Designing a minibinder for a bacterial OmpH family outer membrane protein

The OmpH family target: MKYWLALFLTLACVPAVWAQDRVKIGFIDIQRAISDSQAGKRAKERFQAQVKKAESELLKEKQELERMKSDLEKKGPLIKEEERRALESDLQRRYVSYQRKMADQQQDLRQKEGALTGDILKELEKIVNEIGKSEKFTLILERNQILYSDQGIDITNKVIEVYNSRHK

The starting binder, 85 residues long: SFKERLIRRLREFRESGKAEEEGVSELLLMYLISVAEDMDFDSPSIFPPIMFFPDDTYEEVKKVLAEDPEVLEEYERFMRRVRRR

The predicted pose of the binder on its target:
Amino acid sequence: MKYWLALFLTLACVPAVWAQDRVKIGFIDIQRAISDSQAGKRAKERFQAQVKKAESELLKEKQELERMKSDLEKKGPLIKEEERRALESDLQRRYVSYQRKMADQQQDLRQKEGALTGDILKELEKIVNEIGKSEKFTLILERNQILYSDQGIDITNKVIEVYNSRHK
Amino acid sequence: SFKERLIRRLREFRESGKAEEEGVSELLLMYLISVAEDMDFDSPSIFPPIMFFPDDTYEEVKKVLAEDPEVLEEYERFMRRVRRR
Repeated sequence: MKYWLALFLTLACVPAVWAQDRVKIGFIDIQRAISDSQAGKRAKERFQAQVKKAESELLKEKQELERMKSDLEKKGPLIKEEERRALESDLQRRYVSYQRKMADQQQDLRQKEGALTGDILKELEKIVNEIGKSEKFTLILERNQILYSDQGIDITNKVIEVYNSRHK
Repeated sequence: SFKERLIRRLREFRESGKAEEEGVSELLLMYLISVAEDMDFDSPSIFPPIMFFPDDTYEEVKKVLAEDPEVLEEYERFMRRVRRR
């Protein structure tokens, strides 16, 4: 009795890998990228210095108003009523001007903050686009657009490292 | 809403003259009110300006809100979400 060896050629089913364009998704936490970057920390320091400067300027003007008020209180009973009313009106006008200057300083600080933040966001967007292209991401989302994700798709630290290497 | 109550409390504190008594910057309060007016506290796309939080601002805002425990609790919950890192 002769036994025959049957050779079975098993076709290796090559998975349809090239029909699976791999979807590579990442996310970035923009708020953390700003706060933890060197540029973001420097922008914070510059802004805080501008706030202190604005506060110092307003304090000088307030102290002058307080001096004028004190002088008027001391001398008011000693001068003619018409002259006293003129000085009171002048003091009140200067107080209104001081309040307007404070509002102007607040608006100026908002514009300066917006410019600093806007410059950082523009550069971060550029870096995210470059990483997305070079590492073949399909989509990179901002963290606040996500209800759930695996932590392994977070590119925030990589973006911060690139940003810090290009800008100090 | 929380936004409206927060802004109202900040304005009331500024207008009451308590800012000078407590040593809280009136300019900072005006800045924070302006920021809060532009914010959407319910939106996932809110990005608080990085520069309006000097190191001690969080503690100063808690002093302003101390008389309204409900708003203070909502503010602390919001800030934990924003500052978690």

The target site is mostly helical, mixing hydrophobic residues such as I34, F47, L58 and L109 with charged ones such as E55, R110 and E113. All structures and binding outcomes here are computed, not measured. Substitutions are always in the binder, and each variant is compared with the working design, the best so far.

In which direction do L28R, F47H and E60I move binding? Binder F47 grazes target Q31, while L28 and E60 have no steady partner. Predicted binding improves, and all three enter the working design. R28 lies against target V51 and forms a salt bridge with E55, a plausible source of the gain, since H47 makes only glancing contacts and I60 none that persist.

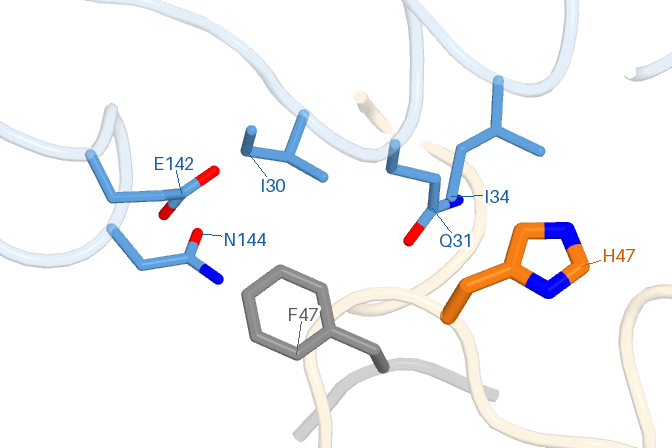
F47H, with the old side chain gray, the new one orange, and target I30, Q31, I34, E142 and N144 blue. The close-ups each come from a single predicted structure, whose polar contacts are dashed; only those that persist from model to model count as bonds in the text.

Might I50P with R84G bind more poorly? Neither original residue steadily touches the target. No, predicted binding is similar, and the working design stays. P50 finds no partner and G84 only brushes target D29 and R143, suggesting that neither position contributes much here.

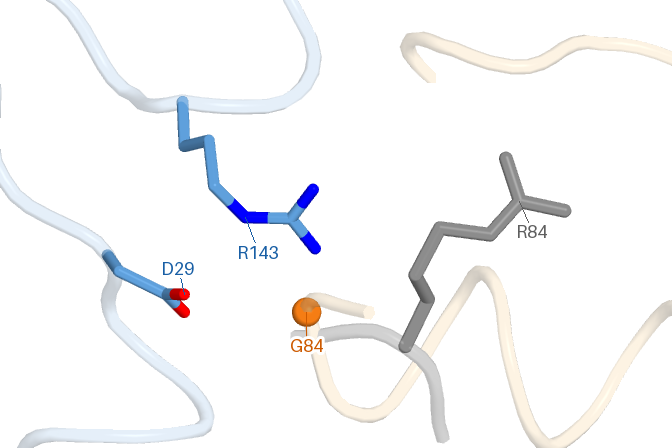
R84G beside target D29 and R143.

Is the effect of M30Y, H47V and M51E positive, negative or null? Binder M30 rests on target M102, A103 and Q106, while H47 and M51 lightly touch the region around target Q31. The predicted effect is negative. Y30 loses target A103, although V47 gains packing with target T117 and L121, and E51 with Q31. The ring may fit less well than flexible methionine, but its effect is not isolated.

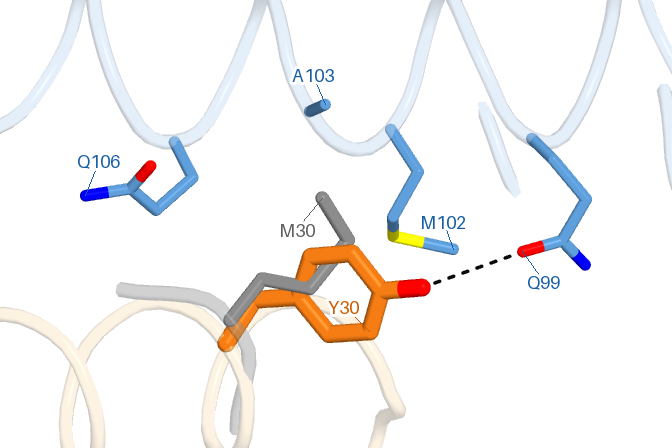
M30Y among target Q99, M102, A103 and Q106.

Are L27A and F53E likely to be harmful? Binder L27 nestles among target A54, E55, L58, M102, Q105, Q106 and L109, and F53 meets target F47. Yes, predicted binding falls sharply. A27 reaches only target L58 and M102, while E53 trades aromatic packing for a backbone hydrogen bond to target Q48. Lost hydrophobic burial is the likely cost.

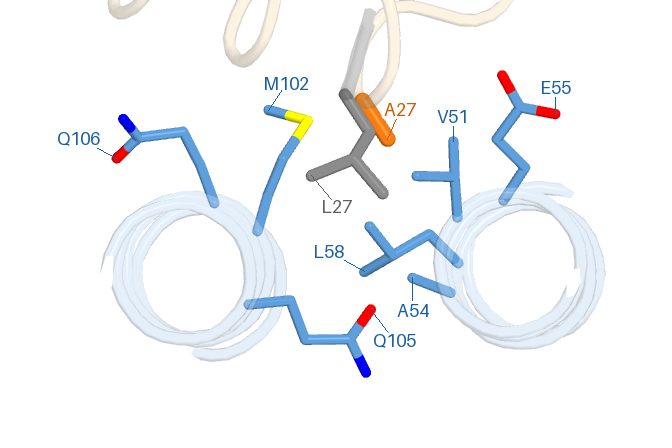
L27A with target residues including A54, L58, M102 and Q106.

What would you anticipate from Y31D with F53L? Both binder rings touch target F47, and Y31 also lies against target L109 and R110. A large decline is predicted. D31 bonds with target Q106 and R110, and L53 makes only faint contacts. The new polar links apparently cannot replace the aromatic cover over target F47.

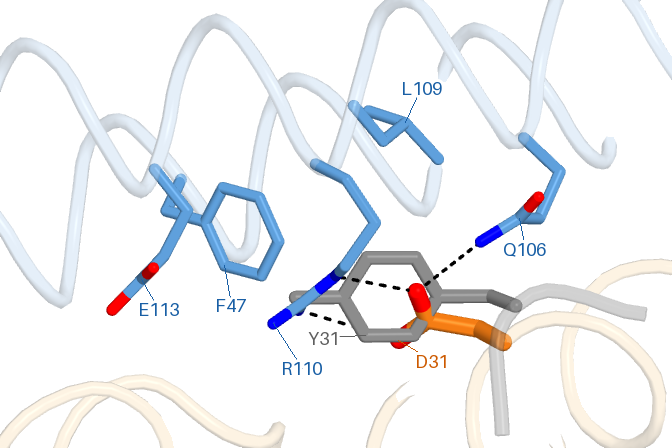
Y31D near target F47, Q106, L109, R110 and E113.

Which way does binding go with R14D, V35E and R85Y? Binder R14 hydrogen-bonds to target Q99, V35 leans on target R110, and R85 skims target D29 and R32. Modelled binding deteriorates. D14 and Y85 have no lasting contacts. E35 still meets target R110 but sits near target E113, where like charges may repel.

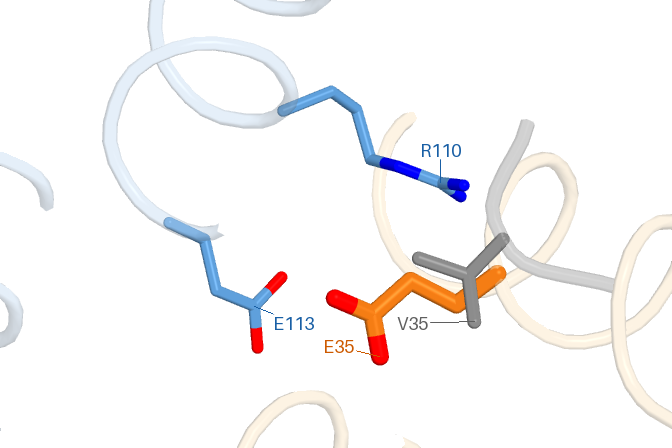
V35E beside target R110 and E113.

Might R28I, P49Y and V82S weaken binding? Binder R28 contacts target V51 and E55, P49 rests on target E113, and V82 grazes target Q31. Yes, poorer binding is expected. I28 keeps target V51 but cannot form the salt bridge, which may explain part of the decline. Y49 shifts to target F47, and S82 loses contact.

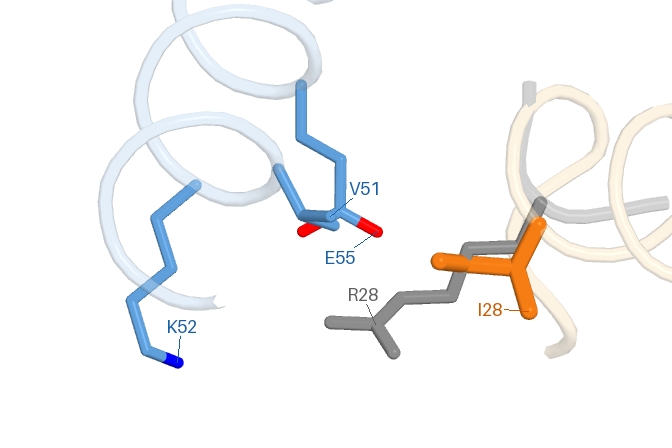
R28I near target V51, K52 and E55.

Do R14N and V35Q raise affinity, lower it or leave it alone? The original residues touch target Q99 and R110, respectively. Computed affinity is lower. N14 loses its hydrogen bond, while Q35 keeps target R110 and bonds to E113. Since this variant adds no negative charge, repulsion may not be the whole explanation for the earlier decline involving these positions.

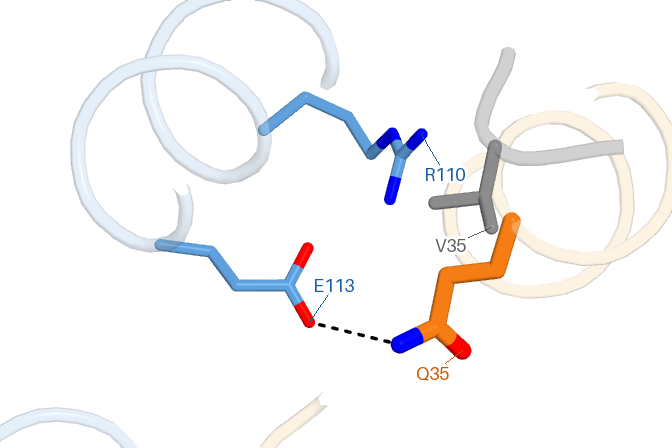
V35Q beside target R110 and E113.

Is M30R with A66E likely to hurt? Binder M30, in helix 3, touches target M102, A103 and Q106, while loop residue A66 has no steady partner. No, the pair is predicted to help, and both join the working design. R30 keeps target M102 and Q106 and hydrogen-bonds to Q99 in place of binder R14. Arginine's flexible stem and polar tip plausibly suit this mixed surface. Binder E66 makes no steady contact, though its contribution cannot be separated.

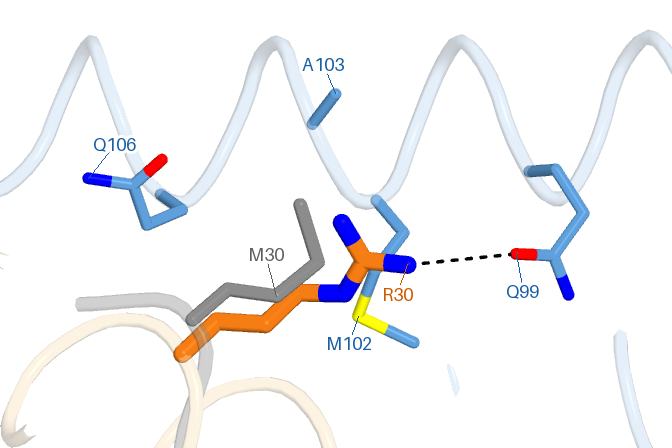
M30R among target Q99, M102, A103 and Q106.

What should follow from R30N with F52Y? Binder R30 holds target Q99, M102 and Q106, and F52, in helix 4, sits among target I34, A43, K44, E113, T117 and I120. The prediction is a steep decline. The shorter N30 scarcely reaches the target, and Y52 leaves the pocket and hydrogen-bonds to target Q31. Its hydroxyl may be hard to bury.

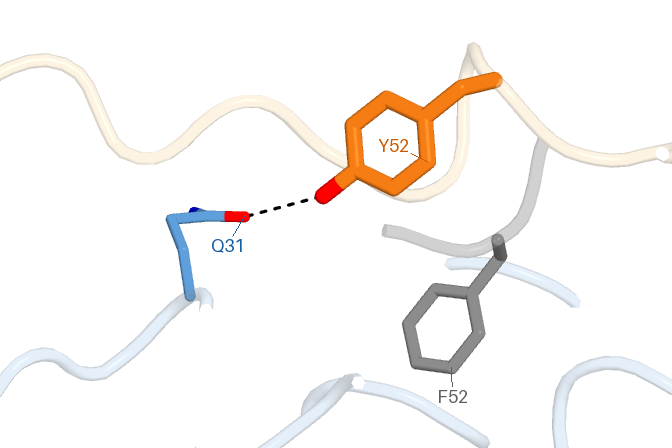
F52Y near target Q31, with the old binder laid onto the new pose.

In which direction do R28L, V35A and I46T shift binding? Binder R28 pairs with target E55, V35 meets target R110, and loop residue I46 covers target I30, Q31 and L121. Predicted binding goes down. L28 touches target V51 and A35 retains target R110, but the salt bridge is gone and T46 has no steady contact. Either loss could matter.

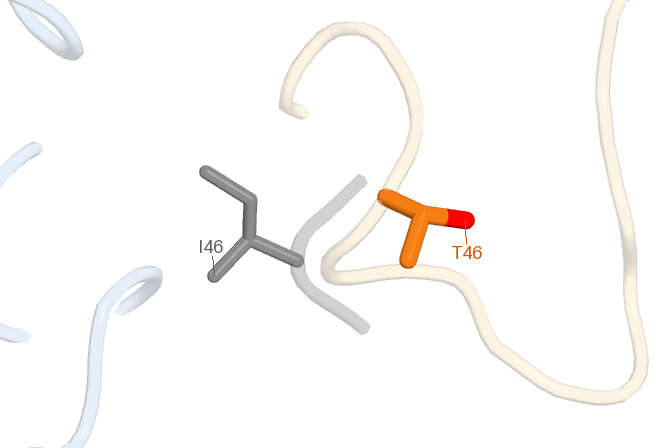
I46T, with the old binder laid onto the new pose and no target residue close enough to draw.

Might E20A, L27R and F52K bind more poorly? Binder E20 pairs with target K62 near E66, while L27 and F52 fill the pockets around target L58 and I34. Yes, far poorer binding is expected. The variant cannot be placed reliably on the target, so its contacts are unknown. Putting charges into two largely hydrophobic pockets is a likely cause.

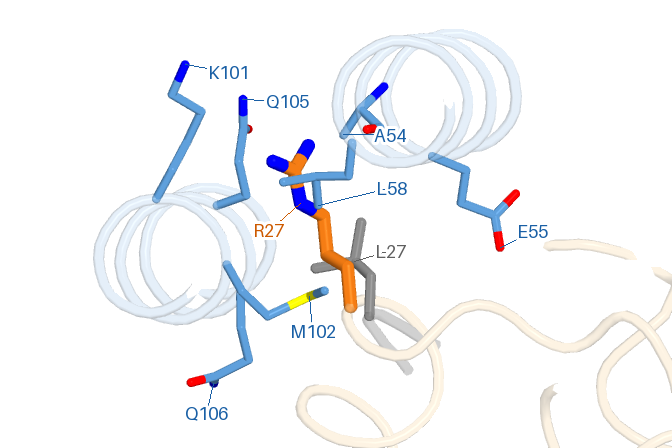
L27R laid onto the earlier design's pose, near target residues including L58, M102 and Q105.

Is the effect of R28L with P48F positive, negative or null? Binder R28 forms the salt bridge to target E55, and P48 rests on target T117. It is predicted to be strongly negative. L28 loses contact, while F48 touches target I34 and T117. The earlier variant containing R28L suffers less, hinting that replacing proline with a bulky ring disturbs helix 4.

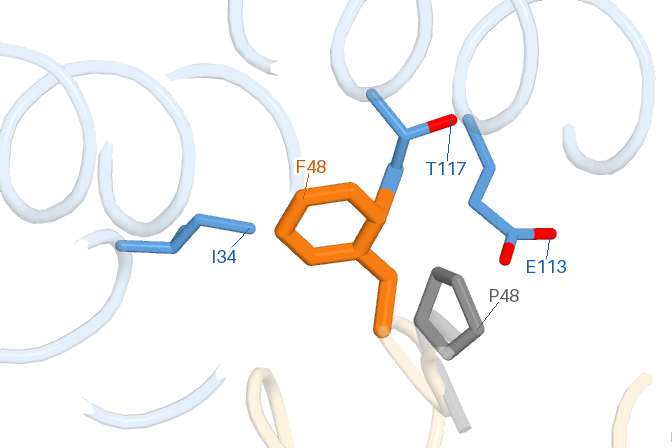
P48F near target I34, E113 and T117.

Are I46L and F52Y likely to do harm? Binder I46 covers target I30, Q31 and L121, and F52 occupies the pocket by target I34. Yes, the predicted harm is large. L46 moves to target E142, and Y52 has no steady contact. Tyrosine again sits outside the pocket, which strengthens the suspicion about its hydroxyl, though neither variant tests it alone.

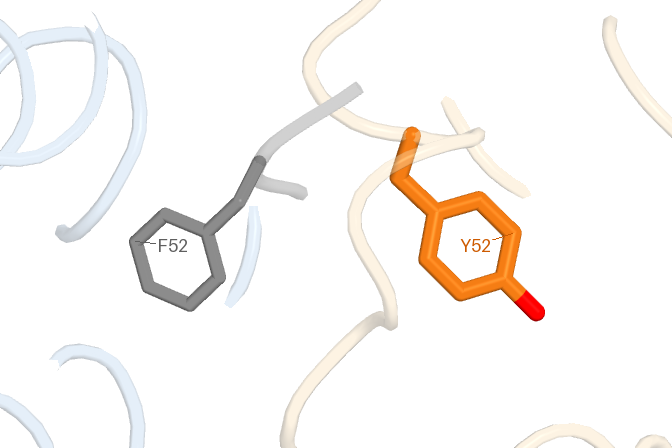
F52Y, with the old binder laid onto the new pose and no target residue within drawing range.

What would you expect from L27Y with V82S? Binder L27 fills the pocket around target L58, and V82 makes a backbone hydrogen bond to target Q31. Computed binding declines greatly. Yet S82 keeps that bond, and Y27 keeps leucine's neighbors while bonding to the backbone of target Q105. These contacts do not explain the result, although the larger ring may strain the fit.

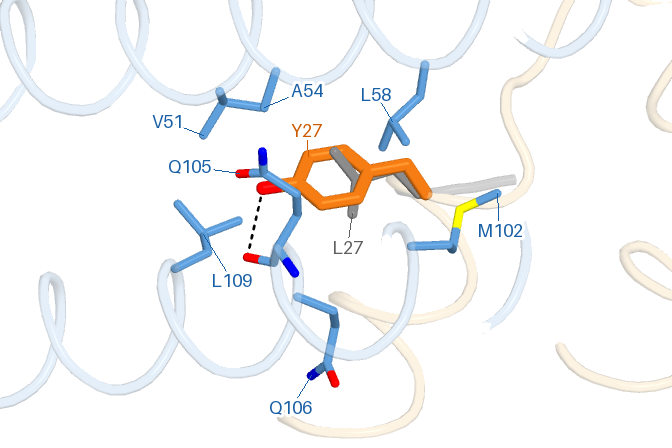
L27Y among target residues including L58, M102, Q105 and L109.

Which way do I46V and F52L move binding? Binder I46 touches target I30, Q31 and L121, and F52 reaches target I34 and I120 within its pocket. Predicted binding weakens. V46 loses contact, while L52 stays in the pocket but misses target I34 and I120. Both smaller side chains may lack the necessary reach.

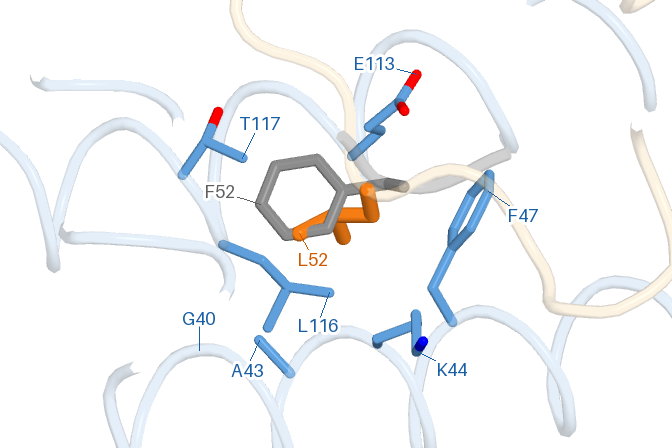
F52L among target residues including A43, K44, F47, E113 and T117.

The best design carries L28R, M30R, F47H, E60I and A66E, and is predicted to bind far better than the start, with a confidently modelled interface: SFKERLIRRLREFRESGKAEEEGVSELRLRYLISVAEDMDFDSPSIHPPIMFFPDDTYEIVKKVLEEDPEVLEEYERFMRRVRRR

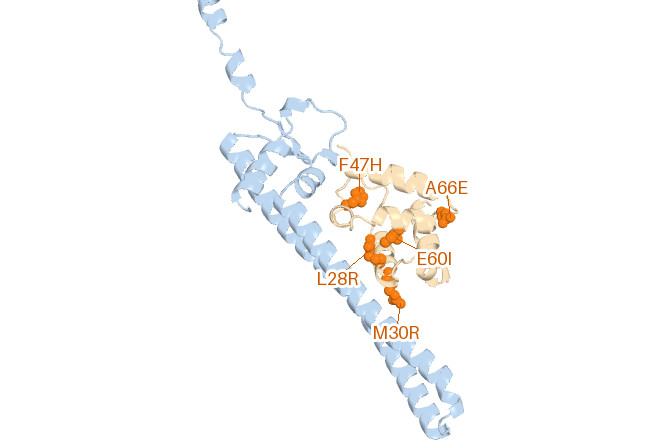
The final complex, with the target pale blue, the binder pale orange and the changed side chains as orange spheres.

The predictions favor closely fitted hydrophobic anchors on the binder: leucine at 27 between target L58 and M102, tyrosine at 31 against target F47 and L109, and phenylalanine at 52 by target I34 and I120. Binder I46 and P48 appear worth keeping too. Around these, they favor arginines at 28 and 30 to reach target E55 and Q99, with binder S34, V35 and D38 engaging target R110.

They disfavor shrinking or charging the anchors, tyrosine at binder positions 27 or 52, and trading hydrophobic packing for polar bonds. Because every variant combines substitutions, these preferences for individual positions remain inferences.